Mutating a nanobody against a Burkholderiales tail assembly chaperone

The target is a tail assembly chaperone from Burkholderiales, or possibly one domain of it: MAISIVVSETVSFKVKGTINNATGTPEPFDFRLTCERLDQEQINAKQKEDGEQPLADFLVEVTTDWSGVKTQAKENVPFSEDAYRSLLKIPGLAYLTYRTYLAEVGAKEKN

The starting nanobody, numbered sequentially like the target, is: QVQLQESGGGLVQPGGSLRLSCAASGTIVSISTMGWYRQAPGKERELVASIKTSGIIRYAESVEGRFTISRDNVKNTLYLQMNSLKPEDTAMYYCRDLKHGSWGQGTQVTVSS

Predicted complex (target, then binder):
């Protein structure tokens, strides 16, 4: 007898937050990422250092696509790894994105 | 400057096969995430297949099992082998360097009886 829990090979999720504009007013953002679903051993192997740069490296490696990333002119920015690294230079965004990823790929306690 | 040139498109009957090639200059396909996209008339470009530097490959559900992405590091060329072609595969196919975001100019694939 084989016991399995069915999981997808990929995950898709929104990353949401705010960034203050030039006058200090919070402006909302959200965008969607499509990422590889890694198991715990794979995550541990890929993330051995703390900090936003190691998190950005992890996120670039596991991310295959995005949507909802736009310029100020509201034009879609197609996914690329360099564009994603530029986006992740926003302070705190790599951490926010990483926490969201872990929540999406991991088992959650039912409540 | 990164330059990508697709070739190998054409007219083919349903059930037929084509092999697309993407010659790269200014980038090295073995150290970039590379991908094939397509755009049918009146539709947005969609990812068909990608290959990461690690070698991880992903396919759109609509082509999985029929298309194969590969690269030749000696020739610095990305390929898309398309088998069992269907009329809904008709589109302009684009090569893309997903690391830098560069696009090729595209090659037309038309599947029609």
């Amino acid at each position: 007898m084989a016991i399995s829990i069915v999981v997808s090979e990929t995950v898709s999720f929104k990353v949401k937050g705010t960034i203050n504009n030039a006058t200090g007013t919070p402006e909302p953002f959200d965008f969607r990422l499509t990422c590889e679903r890694l198991d715990q051993e794979q995550i541990n192997a890929k993330q051995k250092e703390d900090g936003e740069q190691p998190l950005a490296d992890f996120l670039v490696e596991v991310t295959t696509d995005w949507s909802g990333v736009k310029t100020q002119a509201k034009e879609n920015v197609p996914f690329s790894e360099d564009a994603y690294r530029s986006l992740l230079k926003i302070p705190g965004l790599a951490y926010l994105t990483y926490r969201t990823y872990l929540a999406e790929v991991g088992a959650k306690e039912k409540n | 400057q990164v330059q990508l040139q697709e070739s190998g498109g054409g007219l083919v009957q349903p059930g037929g096969s084509l092999r697309l090639s993407c010659a790269a200059s200014g980038t090295i396909v073995s150290i970039s995430t590379m991908g094939w996209y397509r755009q049918a008339p009146g539709k947005e470009r969609e990812l068909v297949a990608s290959i990461k530097t690690s070698g991880i490959i992903r396919y759109a559900e609509s082509v999985e099992g029929r298309f194969t992405i590969s690269r030749d590091n000696v020739k610095n060329t990305l390929y898309l082998q398309m088998n069992s072609l269907k009329p809904e595969d008709t589109a302009m196919y684009y090569c893309r360097d997903l690391k830098h975001g560069s696009w090729g100019q595209g090659t037309q694939v038309t599947v029609s009886s």

Every effect comes from comparing predicted complexes, so structures and outcomes alike are computed rather than measured.

The first trial makes R58→T in the binder's CDR2 and G101→H in CDR3, and is expected to reduce affinity sharply relative to the starting design, the initial reference. R58 forms salt bridges with the target's E9 and E36 and lies against T10, while G101 only grazes target S80. The variant has no reliable binding pose, and the blame cannot be divided between the mutations.

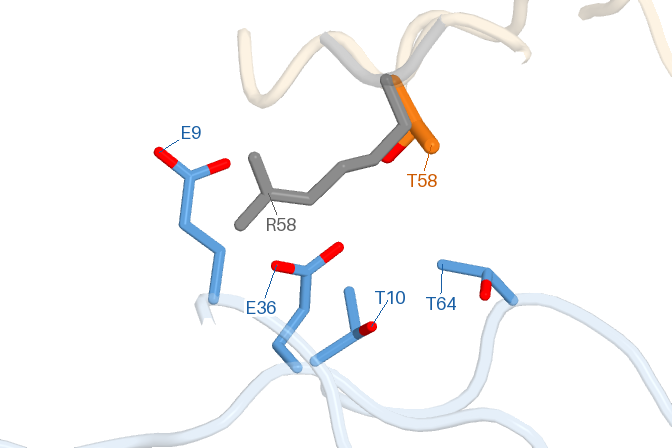
R58→T near target E9, T10, E36 and T64, with the variant laid onto the earlier pose, the old side chain gray, the new one orange and target residues blue. Dashes in these pictures mark polar contacts in a single prediction; the discussion ignores those that don't recur across predictions.

Trial 2, R96→G in CDR3, is computed to be highly unfavorable. The arginine rests on target P78 and hydrogen-bonds to the backbone of F79. Glycine can do neither and makes the chain more flexible, which may be why the model cannot place this variant.

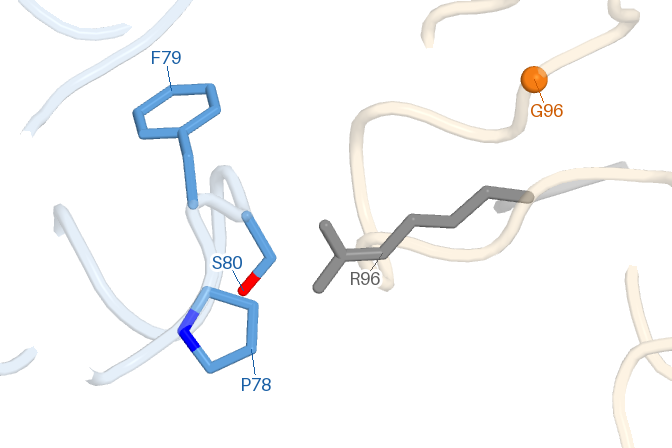
R96→G beside target P78, F79 and S80.

Trial 3 pairs K52→R in CDR2 with H100→K in CDR3, and a large drop in affinity is expected. K52 hydrogen-bonds to the target backbone at V60, E61 and T63 and forms a salt bridge with E81, whereas H100 merely brushes S80 and D82. Arginine keeps the charge but changes its shape and reach. With no dependable pose, however, the cause stays open.

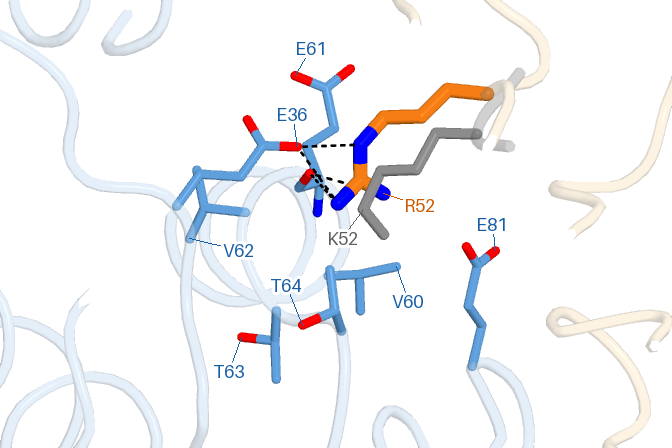
K52→R among target E36, V60 to T64, and E81.

In trial 4, the CDR2 mutations S54→N and I56→L are computed to be unfavorable. S54 donates a hydrogen bond to target E61, and I56 sits at the edge of E36. The longer asparagine may not reproduce that bond's geometry, but the variant's placement is too uncertain to tell.

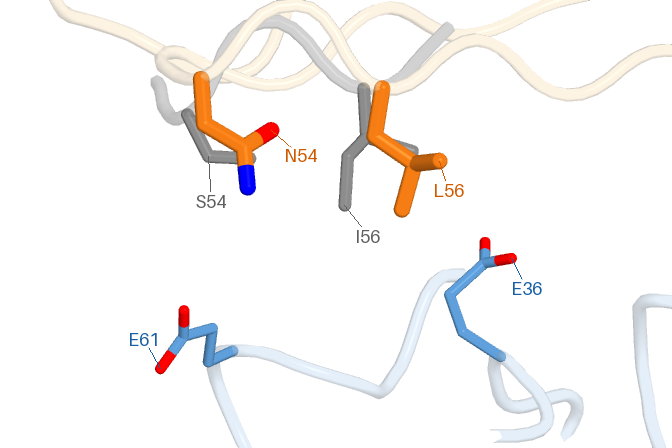
S54→N and I56→L near target E36 and E61.

Trial 5 combines R96→L and K99→Y in CDR3 and is expected to reduce affinity greatly. Leucine cannot make the side-chain hydrogen bond of R96, and tyrosine cannot replace the salt bridge from K99 to target D82. No clear pose emerges, plausibly because two positive charges are withdrawn from an acidic surface.

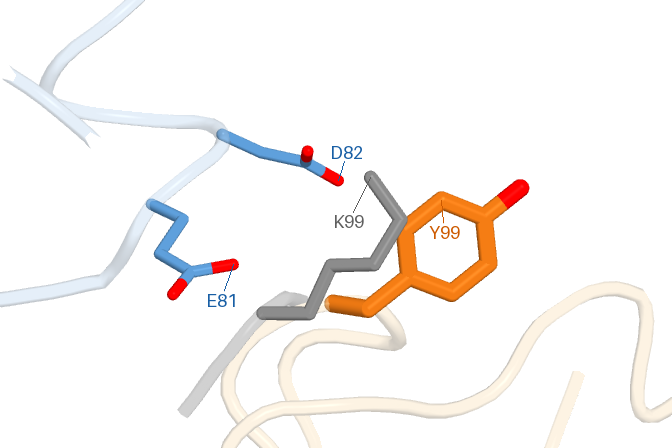
K99→Y near target E81 and D82, with the variant laid onto the earlier pose.

For trial 6, L98→H with K99→R, the computed effect is strongly unfavorable. In the reference, L98 leans on target F79, and the backbones of L98 and K99 hydrogen-bond to those of target E81 and D82. A more polar residue at 98 or a bulkier cation at 99 could disturb this pairing, though the model offers no firm pose to check.

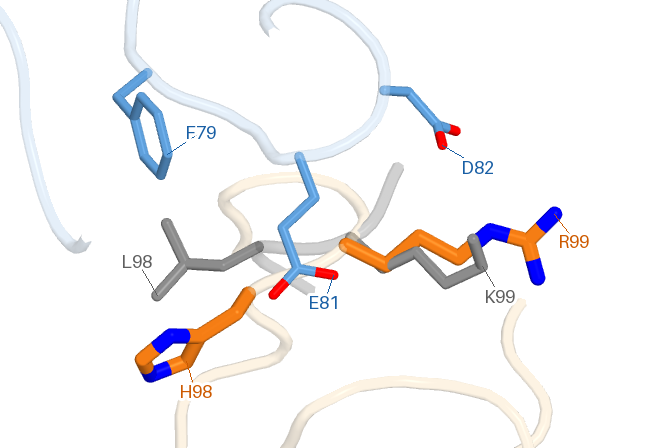
L98→H and K99→R beside target F79, E81 and D82.

Trial 7 makes V29→F in CDR1, which is expected to reduce affinity severely. V29 has no consistent contact with the target, so contacts do not explain why the variant lacks a credible pose. The ring may alter the shape of the loop.

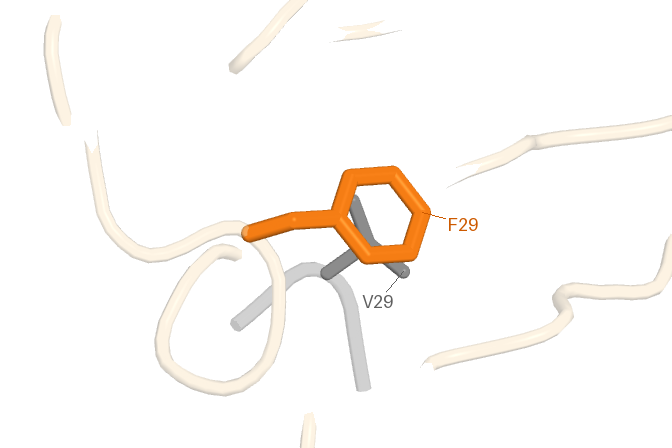
V29→F, with no target residue close enough to be drawn.

Trial 8, L98→I, is expected to enhance affinity, and the variant becomes the reference. Isoleucine keeps both the packing on target F79 and the backbone bond to E81, while binder K52 stops packing against target E61. The contacts show no obvious gain. One possibility is that the β-branched side chain favors an extended backbone suited to pairing with the target.

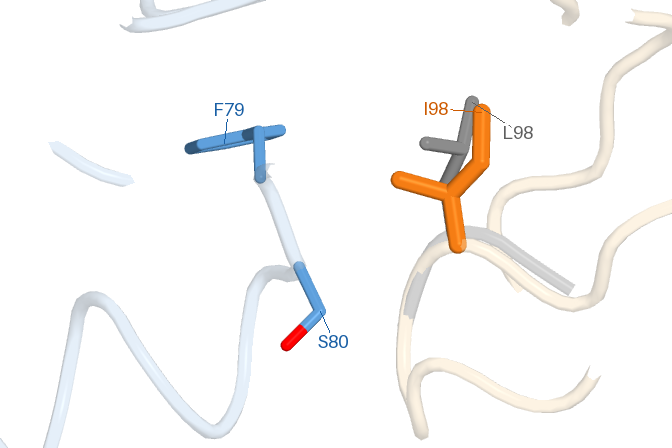
L98→I beside target F79 and S80.

Trial 9 introduces S54→T and I98→E, a combination computed to be very unfavorable. S54 now only skims target E61, while I98 supplies nonpolar contact with F79. Glutamate puts a negative charge near the target's E81 and D82, a likely but unisolated reason that no settled pose is found.

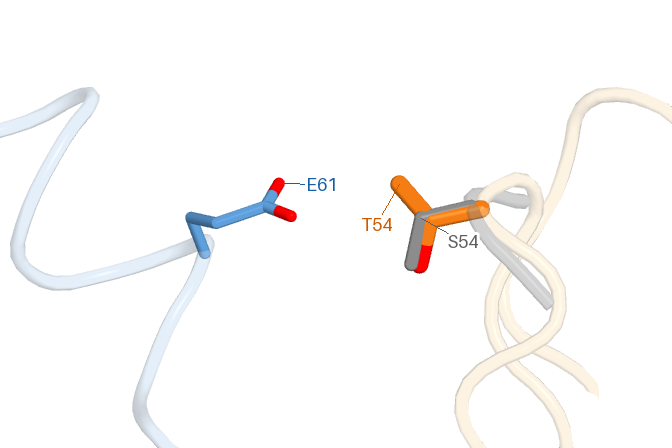
S54→T near target E61, with the variant laid onto the earlier pose.

With S54→A and I56→H, trial 10 is expected to reduce affinity substantially. A54 has no lasting contact, and H56 is as marginal to target E36 as isoleucine was. Binder T33 gains packing on target E81, but K52 loses its bond to the T63 backbone and binder W103 leaves target P78. The cost seems to spread beyond the mutated sites.

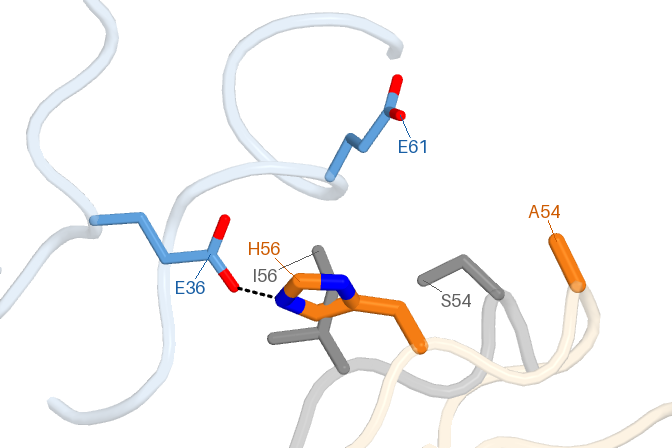
S54→A and I56→H near target E36 and E61.

Trial 11, K52→L with K99→R, is computed to be deeply unfavorable. Leucine can neither hydrogen-bond to the target's T63 backbone nor pair with E81, and arginine reshapes the charge facing D82. The binder cannot be placed with confidence. Losing the cation at 52 is a reasonable suspect, although K99→R also appeared in trial 6.

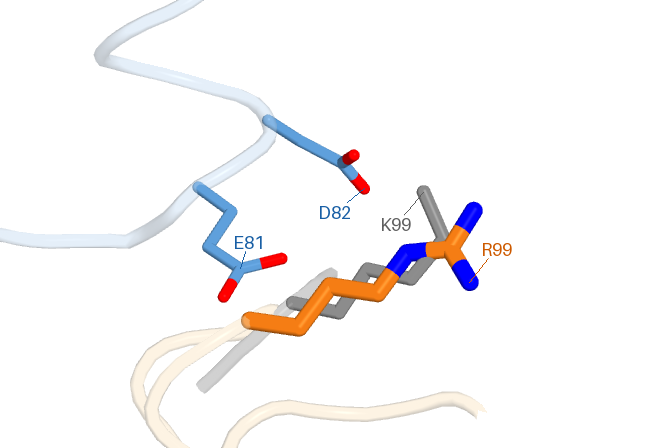
K99→R beside target E81 and D82.

In trial 12, I56→M and R58→N are together expected to enhance affinity, and both enter the reference. The flexible methionine packs on target E36, which isoleucine hardly reached. N58 gives up the salt bridges to E9 and E36 and settles against target T64. Binder T33 now packs on target E81, while K52 packs on target E61 and S54 hydrogen-bonds to it. A closer fit around CDR2 apparently outweighs two ion pairs.

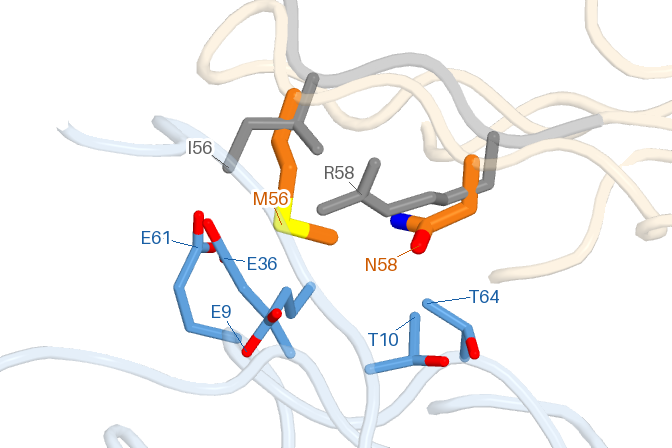
I56→M and R58→N among target E9, T10, E36, E61 and T64.

Trial 13 makes K52→R and N58→R, and the computed result is markedly unfavorable. The mutations replace the lysine bonded to target V60, T63 and E81 and the asparagine lying on T64, leaving no trustworthy pose. Two large cations may compete for the space near target E36.

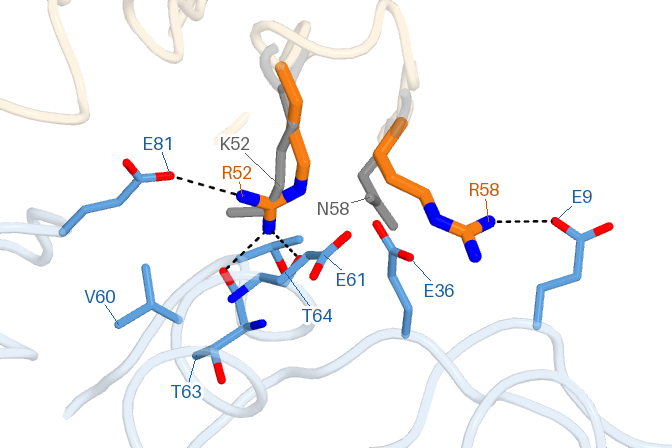
K52→R and N58→R among target E9, E36, V60, E61, T63, T64 and E81.

Trial 14 joins N58→R to I98→F and is expected to reduce affinity by a wide margin. R58 trades contact with target T64 for a salt bridge to E36. F98 keeps the backbone bond but packs on T64 and E81 instead of F79, and the pose shifts. K52 gains a bond to the backbone of target E61 but loses its packing there and its bond to V60, while T33 no longer packs on E81. The restored ion pair evidently does not compensate.

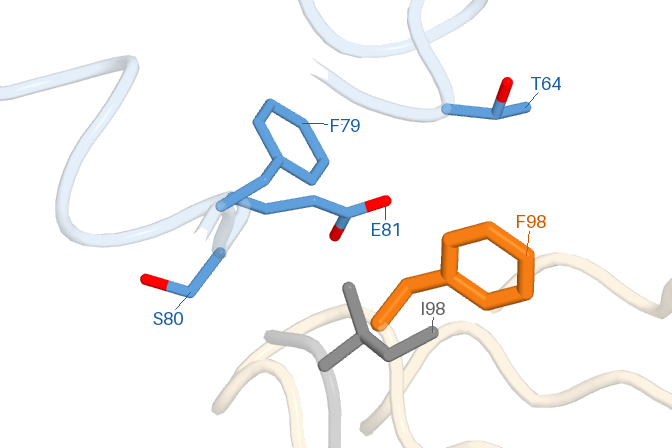
I98→F among target T64, F79, S80 and E81.

Trial 15 tests I98→F alone, which is computed to be unfavorable. The ring again lies on target T64 and E81 and shifts the pose. Binder K52 and N58 both engage target E36, and the backbone of the binder's own E61 bonds to target E9. However, K52 loses its links to V60, T63 and E81, suggesting that in this setting the ring displaces an anchor. The milder loss than in trial 14 also counts against R58.

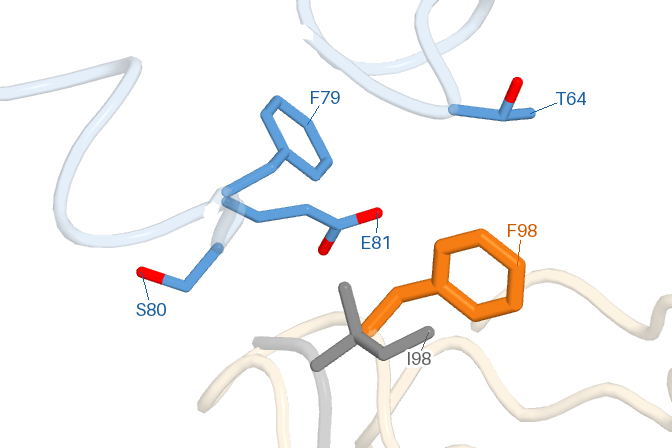
I98→F beside target T64, F79, S80 and E81.

In trial 16, K52→R on its own is expected to reduce affinity. Arginine keeps the lysine's contacts and adds a salt bridge to target E36 and a bond to the E61 backbone. Yet binder T33 loses its packing on target E81, and S54 its hydrogen bond to target E61. In these surroundings, the larger group seems to gain at its neighbors' expense.

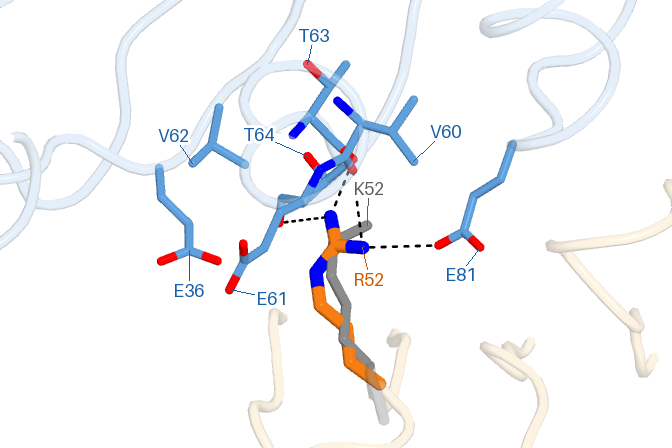
K52→R among target E36, V60 to T64, and E81.

Trial 17 couples T33→S in CDR1 with I98→F. It is computed to be favorable, and both mutations pass into the reference. Serine keeps the hydrogen bond to target E81 but not threonine's packing, and F98 lies on T64 and E81. In the shifted pose, M56 packs on target E61, N58 moves from T64 to E36, and R96 bonds to the T64 backbone, while K52 keeps its partners. Only a methyl group separates this variant from that of trial 15, so its removal probably makes room for the ring.

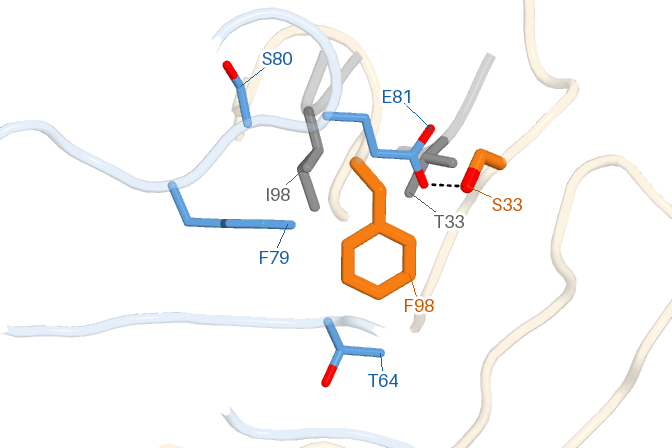
T33→S and I98→F near target T64, F79, S80 and E81.

Trial 18 makes K52→R in this new setting, where it is expected to enhance affinity, and the mutation is kept. As in trial 16, arginine bridges target E36 and E81 and bonds to the backbone at V60, E61 and T63, but here S54 retains its bond. The binder's T53 backbone also bonds to target E61, N58 bonds to Q42, and framework L47 moves from T64 to E36. The pose established with S33 and F98 appears to accommodate the larger cation.

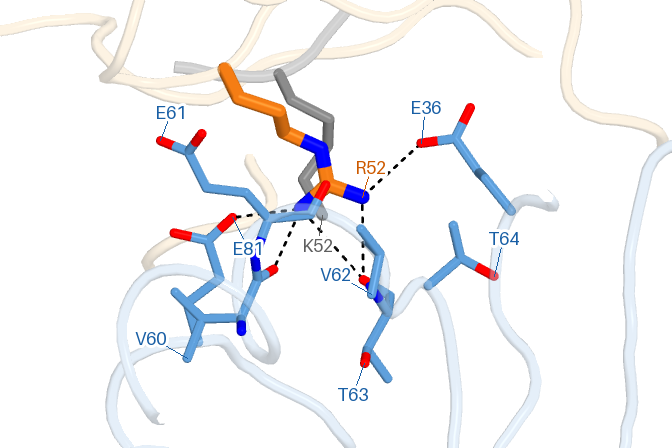
K52→R with target E36, V60 to T64, and E81.

This last variant is the best overall, carrying T33→S, K52→R, I56→M, R58→N and L98→F. Its interface is modelled with confidence, and its predicted affinity is far above that of the start.

Its sequence is: QVQLQESGGGLVQPGGSLRLSCAASGTIVSISSMGWYRQAPGKERELVASIRTSGMINYAESVEGRFTISRDNVKNTLYLQMNSLKPEDTAMYYCRDFKHGSWGQGTQVTVSS

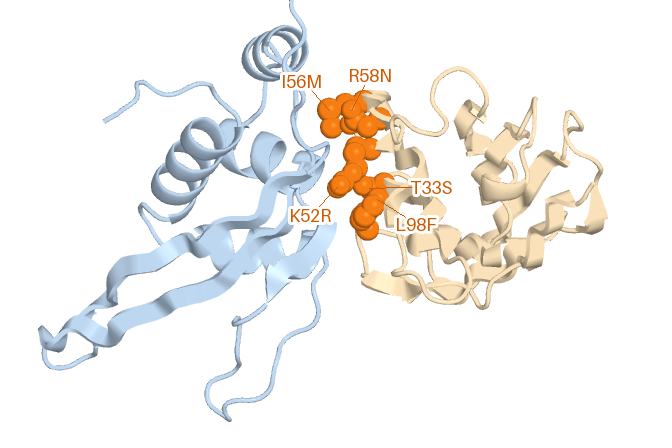
The final complex, with the target pale blue, the binder pale orange and the side chains that differ from the start as orange spheres.

Against this acidic surface, the predictions favor a few well-placed cations. Binder position 52 is central, reaching target E81 and the backbone at V60, E61 and T63. Arginine, which also reaches E36, is preferred there only once S33 and F98 are present. K99 pairs with target D82, and R96 bonds to the target backbone. Position 98 favors a hydrophobic residue whose backbone pairs with E81: isoleucine alongside T33, or phenylalanine alongside the smaller S33. In CDR2, the models favor serine at 54 for bonding to target E61, flexible methionine at 56 against L38, K46 and E61, and compact, neutral asparagine at 58 beside E36 and Q42.

The predictions argue against glycine at 96, phenylalanine at 29 and a return to arginine at 58. Less certainly, because they were tested only in pairs, they also disfavor leucine at 52 or 96, polar or acidic residues at 98, and replacements for S54 or K99. Above all, they favor judging positions 33, 52 and 98 together, since an added salt bridge or ring seems to help only when the neighboring contacts can adjust to it.